Design review of a nanobody against a Methanospirillum endonuclease

A phenylalanine on a strand of this Methanospirillum endonuclease marks the site, offering both a ring to pack against and backbone to pair with. Beside it lie a helical surface with hydrophobic side chains and several lysines. Every structure and binding outcome here comes from computation, with nothing measured by experiment.

Target sequence: MSDTPDYSTCRTSPHAARRLLQELGYTALRIVTPTLPIDIIAWKNRQDILLIKVKSMRRPLKKDRLVSEMNPLFQMAASGTCPGTIQLWIRRAAIWDRYHVMAGGFAAIKEGVHGI

Starting nanobody: QGQLVESGGGLVQPGGSLRLSCADAGDAFSISTMAWYRQAPGKERELVARISSGGSTDYADFVKGRFTISRDNAKSTLYLQMNSLKPEDTAMYYCARGDGDGSPYFFEYWGQGTRVTVSA

Folding the sequences together gives this model.
């Protein structure tokens, strides 16, 4: 009855990201709201809260095509009012490029959930 | 491992100056956007300044003309001249480099940091 889900066939990138976070021990919720540039809120505890924007791209990553997503994320980071860290996760086929969102740019996450 | 090595940090009195350097052992320096970030204890890492491959600069508001970012492409070295230092400038300072794709906002490579302490 209880088969292990096949995560390799997840149809949407936010769903795939949420399941990955759950495997890493996070409580992870999909957010759908017109007022926030975030797709997922996830946490392990009060000191480990993630606000994640998820984006899918099928071509080689063309970062200039992310301009419409960048400004709202920068403003959110600059506000200083977010309860956790803000990340941008870009899915290209089976590969995730993940970044910390800062008030002036994106820092690549090379290892783990938090990286640098 | 790390291709970026920062130096020039240290202990300095308020009002003093320091010049940070970042040597890049990689071969993509001249075509990449470079930046300085800082992280004070208990705070998130924040942009200090960035400089494009063509020399265009952008500074965080808190800099207020006190710091100057520059680059020497011939030496593959990035600099941050820090003047009129204040105790709130105490932080670990990190060098960051993009991957040469023209984006001024994405930084794929980071140094280990150099510590700046400003205290009486």
């Amino acid at each position: 009855m209880s088969d292990t889900p096949d995560y390799s066939t997840c149809r949407t990138s936010p769903h795939a990201a949420r399941r990955l976070l759950q495997e890493l021990g996070y409580t992870a919720l999909r957010i759908v709201t017109p007022t926030l540039p975030i797709d997922i809120i996830a946490w392990k505890n009060r000191q480990d809260i993630l606000l994640i924007k998820v984006k899918s791209m099928r071509r080689p990553l063309k970062k200039d095509r992310l301009v419409s997503e960048m400004n709202p994320l920068f403003q959110m980071a600059a506000s200083g009012t977010c309860p956790g860290t803000i990340q941008l996760w870009i899915r290209r086929a089976a590969i995730w490029d993940r970044y910390h969102v800062m008030a002036g740019g994106f820092a690549a996450i090379k290892e783990g959930v938090h990286g640098i | 491992q790390g291709q970026l090595v920062e130096s020039g940090g240290g202990l300095v009195q308020p009002g003093g100056s320091l010049r940070l350097s970042c040597a890049d052992a990689g071969d993509a320096f001249s075509i990449s956007t470079m930046a300085w970030y800082r992280q004070a204890p208990g705070k998130e890492r924040e942009l200090v300044a960035r400089i494009s491959s063509g020399g265009s600069t952008d500074y965080a508001d808190f800099v207020k003309g006190r710091f100057t970012i520059s680059r020497d492409n011939a030496k593959s070295t990035l600099y941050l001249q820090m003047n009129s230092l204040k105790p709130e400038d105490t932080a670990m300072y990190y060098c960051a480099r993009g991957d040469g794709d023209g984006s001024p906002y994405f930084f794929e490579y980071w140094g280990q940091g150099t510590r700046v302490t400003v205290s009486a």

Numbering is sequential along each chain and follows no antibody scheme. In the starting model, binder Y105 and F107 in the CDR3 loop pair with the target backbone at F106 and A108. The binder's own F106 lies between the target's helix and strands, while acidic CDR3 residues meet target K63 and K110. From the binder's framework, Y37 and R45 rest on target M102, and W110 on target A107.

Trial 1. Once E108F is introduced, the predicted interaction weakens greatly relative to the starting design. Binder E108, in CDR3, forms salt bridges with target K63 and K110, a hydrogen bond to Y99 and a backbone hydrogen bond to K110. With phenylalanine, no reliable bound arrangement emerges. The likely reason is that a nonpolar ring can neither balance the lysines' charge nor replace the carboxylate's hydrogen bonding.

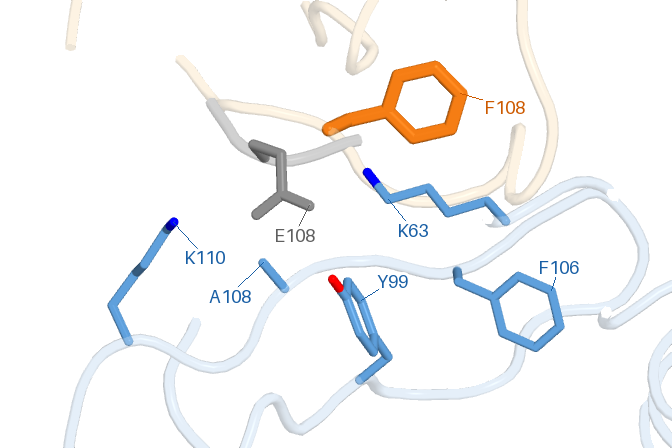
E108F laid onto the earlier pose, with the old side chain gray, the new one orange, and target K63, Y99 and K110 blue. Throughout, dashed lines are the polar contacts of just the one model drawn; the text counts only contacts that most of the models share.

Trial 2. Given Y105T and E108Y, the model expects much diminished binding. Binder Y105 lies against target M70, F74 and F106, a patch that threonine is probably too short to cover. Tyrosine at binder position 108 can form hydrogen bonds but offers the lysines no negative charge. The complex becomes uncertain, and either change could be responsible.

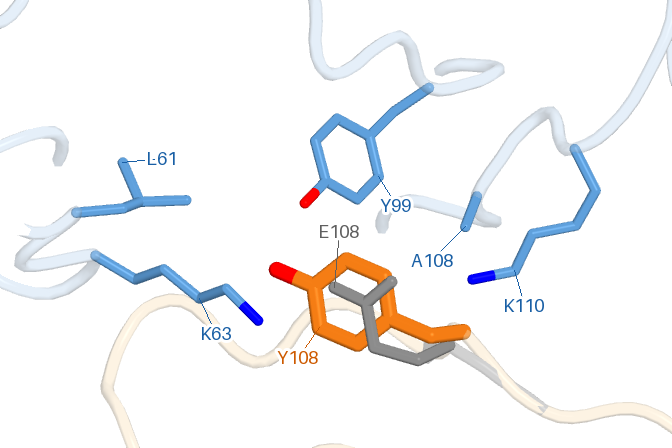
E108Y laid onto the earlier pose, near target L61, K63, Y99 and K110.

Trial 3. R50H seems to reduce predicted affinity sharply. Binder R50, in CDR2, hydrogen-bonds to the backbone of target G104, and the histidine variant has no dependable placement. Histidine is shorter and usually neutral, so it may fail to reach that backbone. As this change stands alone, it suggests that a contact outside CDR3 helps hold the complex together.

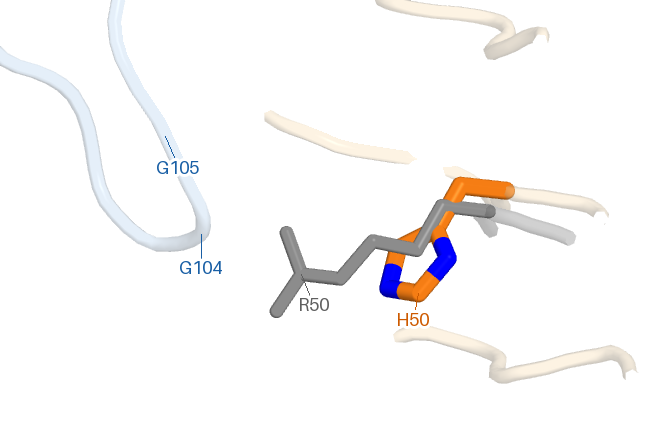
R50H beside target G104 and G105.

Trial 4. On this prediction, F106D with E108Y would make binding far weaker. Binder F106 nestles among target K63, L66, M70, L88, Y99 and F106. Aspartate would put a charge into that largely hydrophobic pocket, while the tyrosine gives up the salt bridges of binder E108. Both are plausible costs, but the model settles on no complex and their effects cannot be separated.

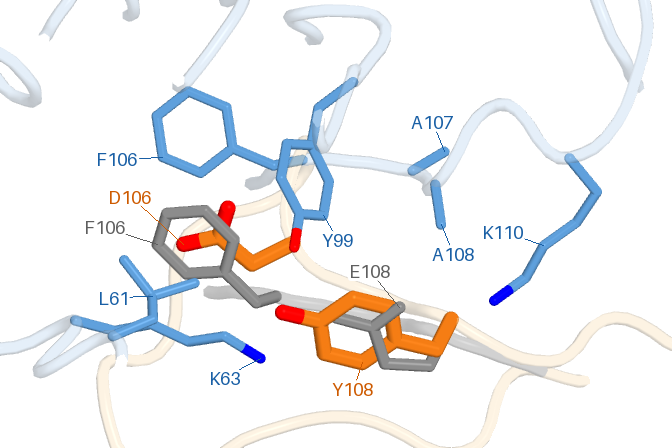
F106D and E108Y laid onto the earlier pose, with target K63, Y99, F106 and K110.

Trial 5. If D99S and Y105L are made, the binder is expected to bind worse. Serine cannot keep the salt bridge from binder D99, in CDR3, to target K63. Leucine remains hydrophobic but lacks the flat ring that binder Y105 presents to target M70, F74 and F106. The decline is smaller than in the preceding trials, though the placement is again unreliable.

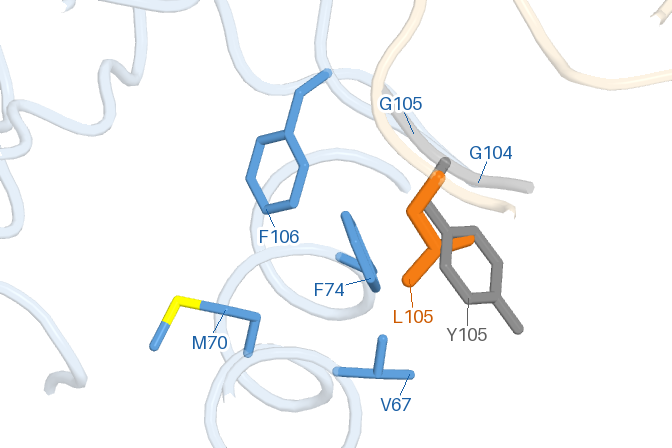
Y105L near target V67, M70, F74 and F106.

Trial 6. Binding is modelled for Y105H with F106G, which hurt it severely. Histidine offers a smaller, more polar ring to target M70 and F74. Glycine removes the side chain that fills the pocket by target L66 and Y99, and may also loosen the loop. No convincing complex results, consistent with a loss of hydrophobic packing.

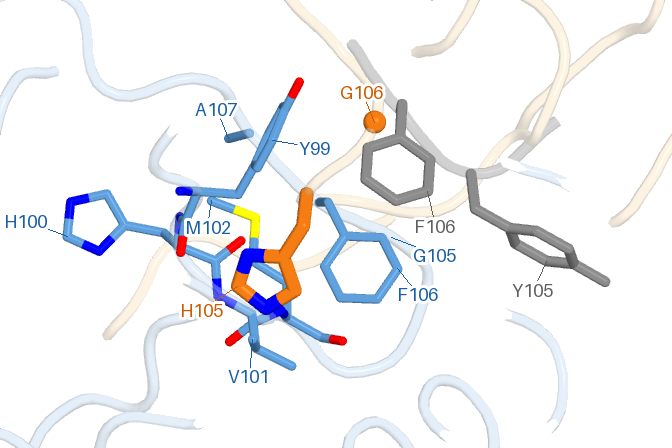
Y105H and F106G laid onto the earlier pose, with target Y99, M102 and F106.

Trial 7. Once Y105F and E108F are introduced, the computed interaction weakens drastically and loses its defined geometry. Binder position 105 gives up only a hydroxyl, keeping a ring that could still meet target M70 and F74. E108F, which removes the charge facing target K63 and K110, is enough for a large loss in trial 1, so little can be concluded about Y105F. The starting design remains the running best.

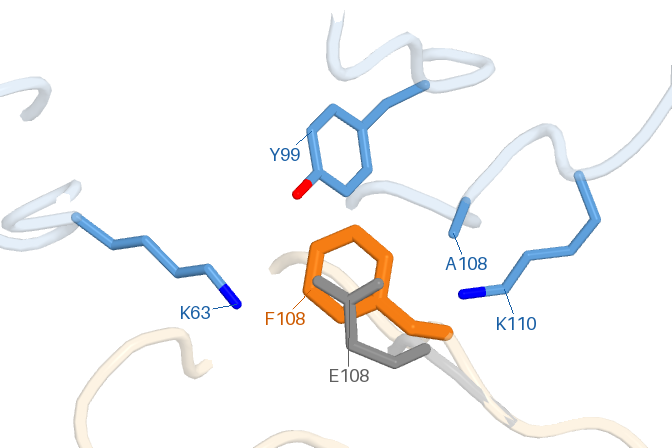
E108F laid onto the earlier pose, among target K63, Y99, A108 and K110.

Trial 8. Given I31T and Y109E, the model expects improved binding, and both changes enter the running best. Binder Y109, in CDR3, has no lasting target contact, whereas E109 forms a salt bridge with target K110. Binder position 31, in CDR1, makes no steady contact before or after. The new charge pair is the likelier explanation, although neither change is tested alone. The gain comes despite binder D101 losing its packing and salt bridge with target K63.

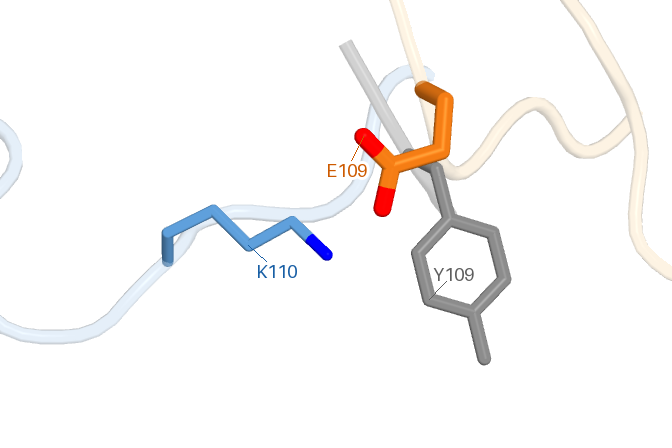
Y109E beside target K110.

Trial 9. Y105W seems to lower predicted affinity relative to the running best. Tryptophan keeps the backbone pairing with target F106 and adds pairing and packing with target G104, but abandons the tyrosine's packing against M70, F74 and F106. The binder shifts, bringing its P104 against target V67 and F74 and into a backbone hydrogen bond with K63. Binder Y37, L47 and S103 lose their respective contacts with target G104, A103 and K63. The larger ring apparently does not fit where tyrosine sits.

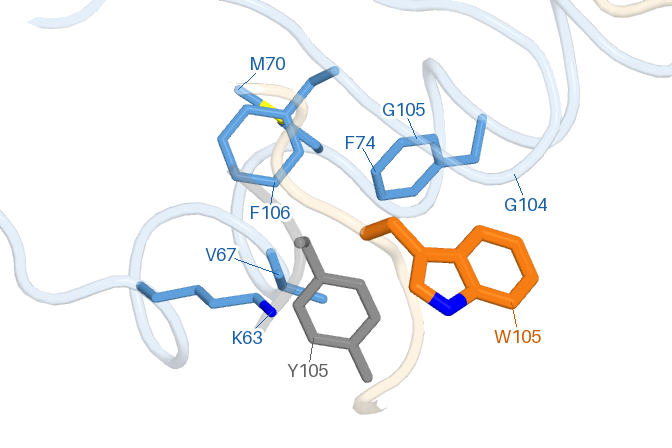
Y105W with target M70, F74, G104 and F106.

Trial 10. On this prediction, Y105H with F106G, now applied to the updated running best, would make binding much weaker. As in trial 6, the changes remove the binder's original rings from target M70, F74, Y99 and F106, leaving no trustworthy arrangement. The added salt bridge from binder E109 evidently cannot compensate.

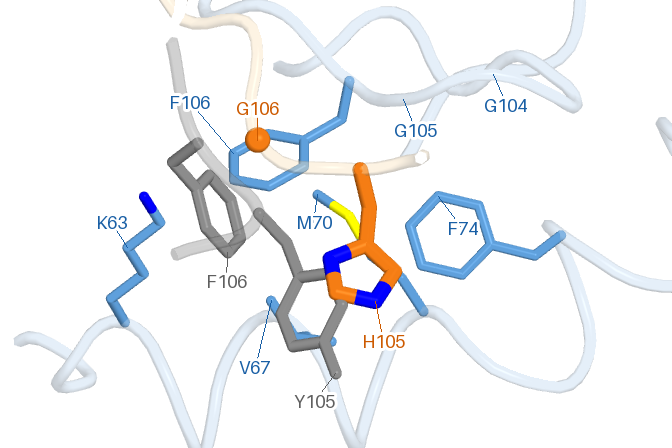
Y105H and F106G near target K63, M70, F74 and F106.

Trial 11. If R50H and Y105H are made, the binder is predicted to bind far worse. The arginine that reaches the backbone of target G104 and the tyrosine that covers target M70 and F74 both become shorter, and the model cannot place the variant reliably. R50H is already very costly alone, so the share due to Y105H is unknown.

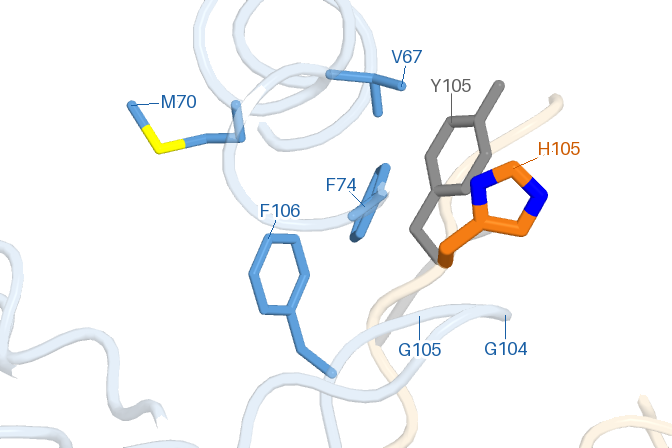
Y105H near target V67, M70, F74 and F106.

Trial 12. Binding is modelled for P104G with F107L, which help it, and both are carried forward. Binder L107 keeps the backbone pairing with target F106 and A108, which needs no aromatic side chain. Binder position 104 holds no steady contact as proline or glycine. Elsewhere, binder S103 loses its packing against target K63, and binder Y105 against target F106. The contacts do not explain the gain, though glycine may let CDR3 relax.

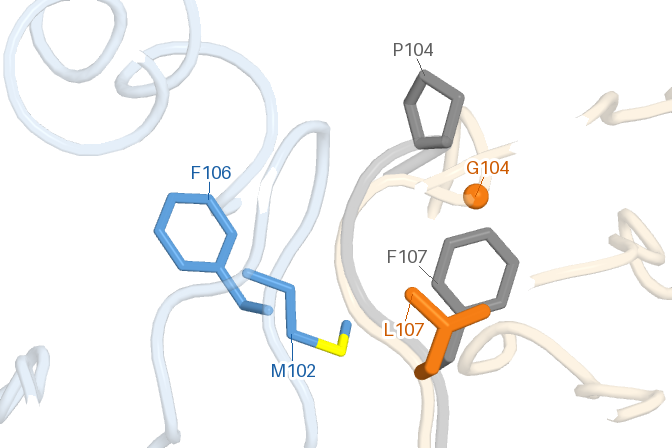
P104G and F107L with target M102 and F106.

Trial 13. Once L107F and E108F are introduced, the predicted interaction weakens greatly. In the running best, binder L107 pairs with target F106 and A108, while binder E108 keeps only a backbone hydrogen bond to target K110. The variant has no settled placement. Since earlier designs accommodate binder F107, suspicion falls mainly on E108F, as in trial 1, though the reversal may contribute.

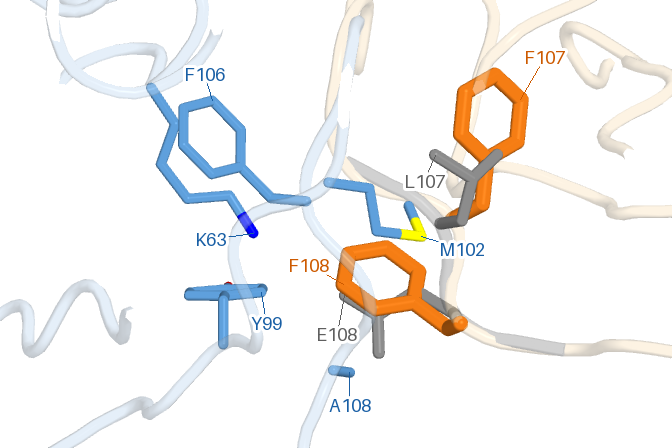
L107F and E108F laid onto the earlier pose, with target K63, Y99, M102 and F106.

Trial 14. Given T33A, the model expects improved binding, and the change joins the running best. Neither residue at this CDR1 position touches the target consistently, so the effect is probably indirect. Binder Y37 gains a hydrogen bond to the backbone of target G105, binder L47 settles against target G104, and binder Y105 trades contact with target V67 for M70. Binder R45 loses a backbone pairing with target A103. The smaller side chain may allow the neighbouring framework to seat differently.

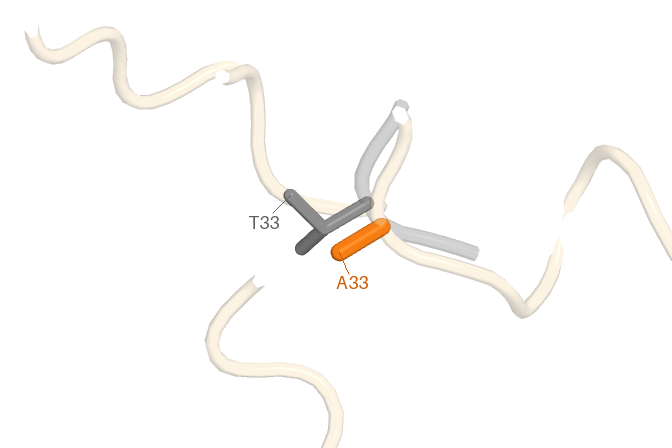
T33A, with no target residue close enough to be drawn.

Trial 15. Y105H with E108F seems to cut predicted affinity sharply, leaving no well-defined complex. Beforehand, binder Y105 lies against target K63, M70 and F74, while binder E108 only grazes target Y99, A108 and K110. Lost salt bridges at position 108 therefore cannot explain this result. Poorer packing by histidine, a bulky nonpolar ring near the target lysines, or both may be responsible.

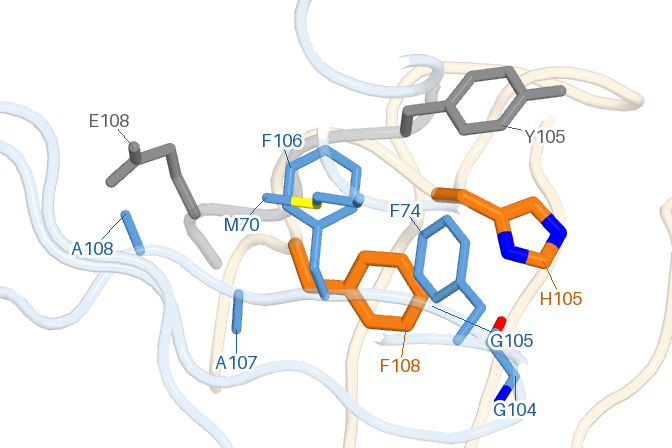
Y105H and E108F with target M70, F74, F106 and A108.

Trial 16. On this prediction, F106Y with E108R would make binding far weaker. Tyrosine adds a hydroxyl to the binder ring enclosed by target K63, L66, Y99 and F106, where it may lack room or a partner. Arginine replaces a lightly engaged glutamate with a positive charge that target K110 could repel. The bound geometry is uncertain, and neither cause is isolated.

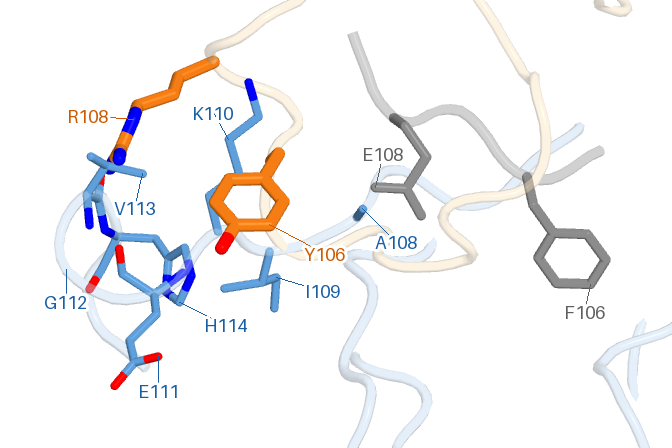
F106Y and E108R laid onto the earlier pose, near target A108, I109, K110 and E111.

Trial 17. If F106P is made, the binder is expected to bind much worse, with no credible placement. Proline cannot fill the space that phenylalanine occupies among target K63, L66, Y99 and F106. It also constrains the backbone between binder Y105 and L107, which pair with the target strand. This single change implicates the position, but cannot distinguish lost packing from distorted backbone.

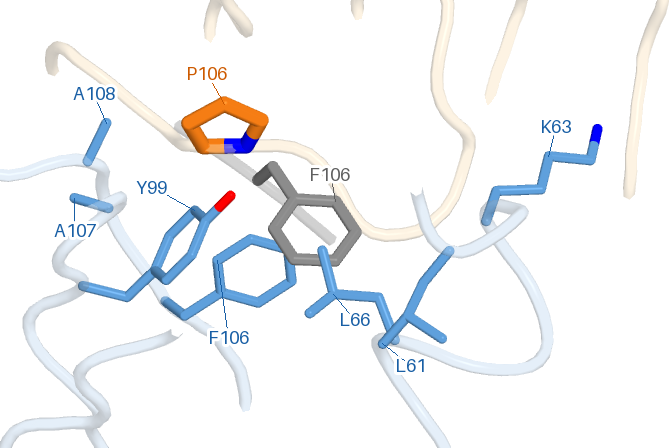
F106P among target K63, L66, Y99 and F106.

The best design overall comes from trial 14 and carries I31T, T33A, P104G, F107L and Y109E. It is predicted to bind far better than the start, and its interface is modelled with confidence.

Final nanobody: QGQLVESGGGLVQPGGSLRLSCADAGDAFSTSAMAWYRQAPGKERELVARISSGGSTDYADFVKGRFTISRDNAKSTLYLQMNSLKPEDTAMYYCARGDGDGSGYFLEEWGQGTRVTVSA

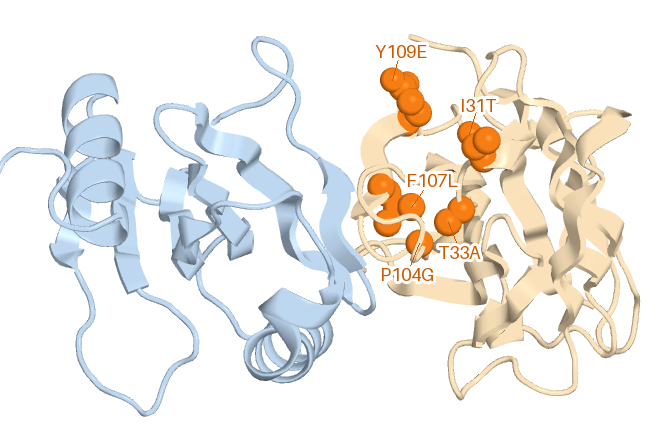
The final complex, with the target pale blue, the binder pale orange and the side chains that differ from the start as orange spheres.

The predictions favor a CDR3 that pairs with the target strand through the backbone of binder positions 105 and 107, where leucine suffices at 107. They favor tyrosine at binder 105 over target M70 and F74, and phenylalanine at binder 106 against target L66, Y99 and F106. Near the target lysines they favor acidic residues, with binder E108 retained and E109 paired with target K110. Binder R50 should keep its reach to the target backbone, supported by framework Y37, R45, L47 and W110 along target M102 to A107. Small residues at binder 33 and 104 accompany predicted gains, though only T33A is isolated.

The clearest changes to avoid, each predicted to weaken binding alone, are R50H, Y105W, F106P and E108F. Smaller side chains at binder 105, other replacements at 106, and tyrosine or arginine at 108 also fare poorly, but that evidence comes only from paired changes.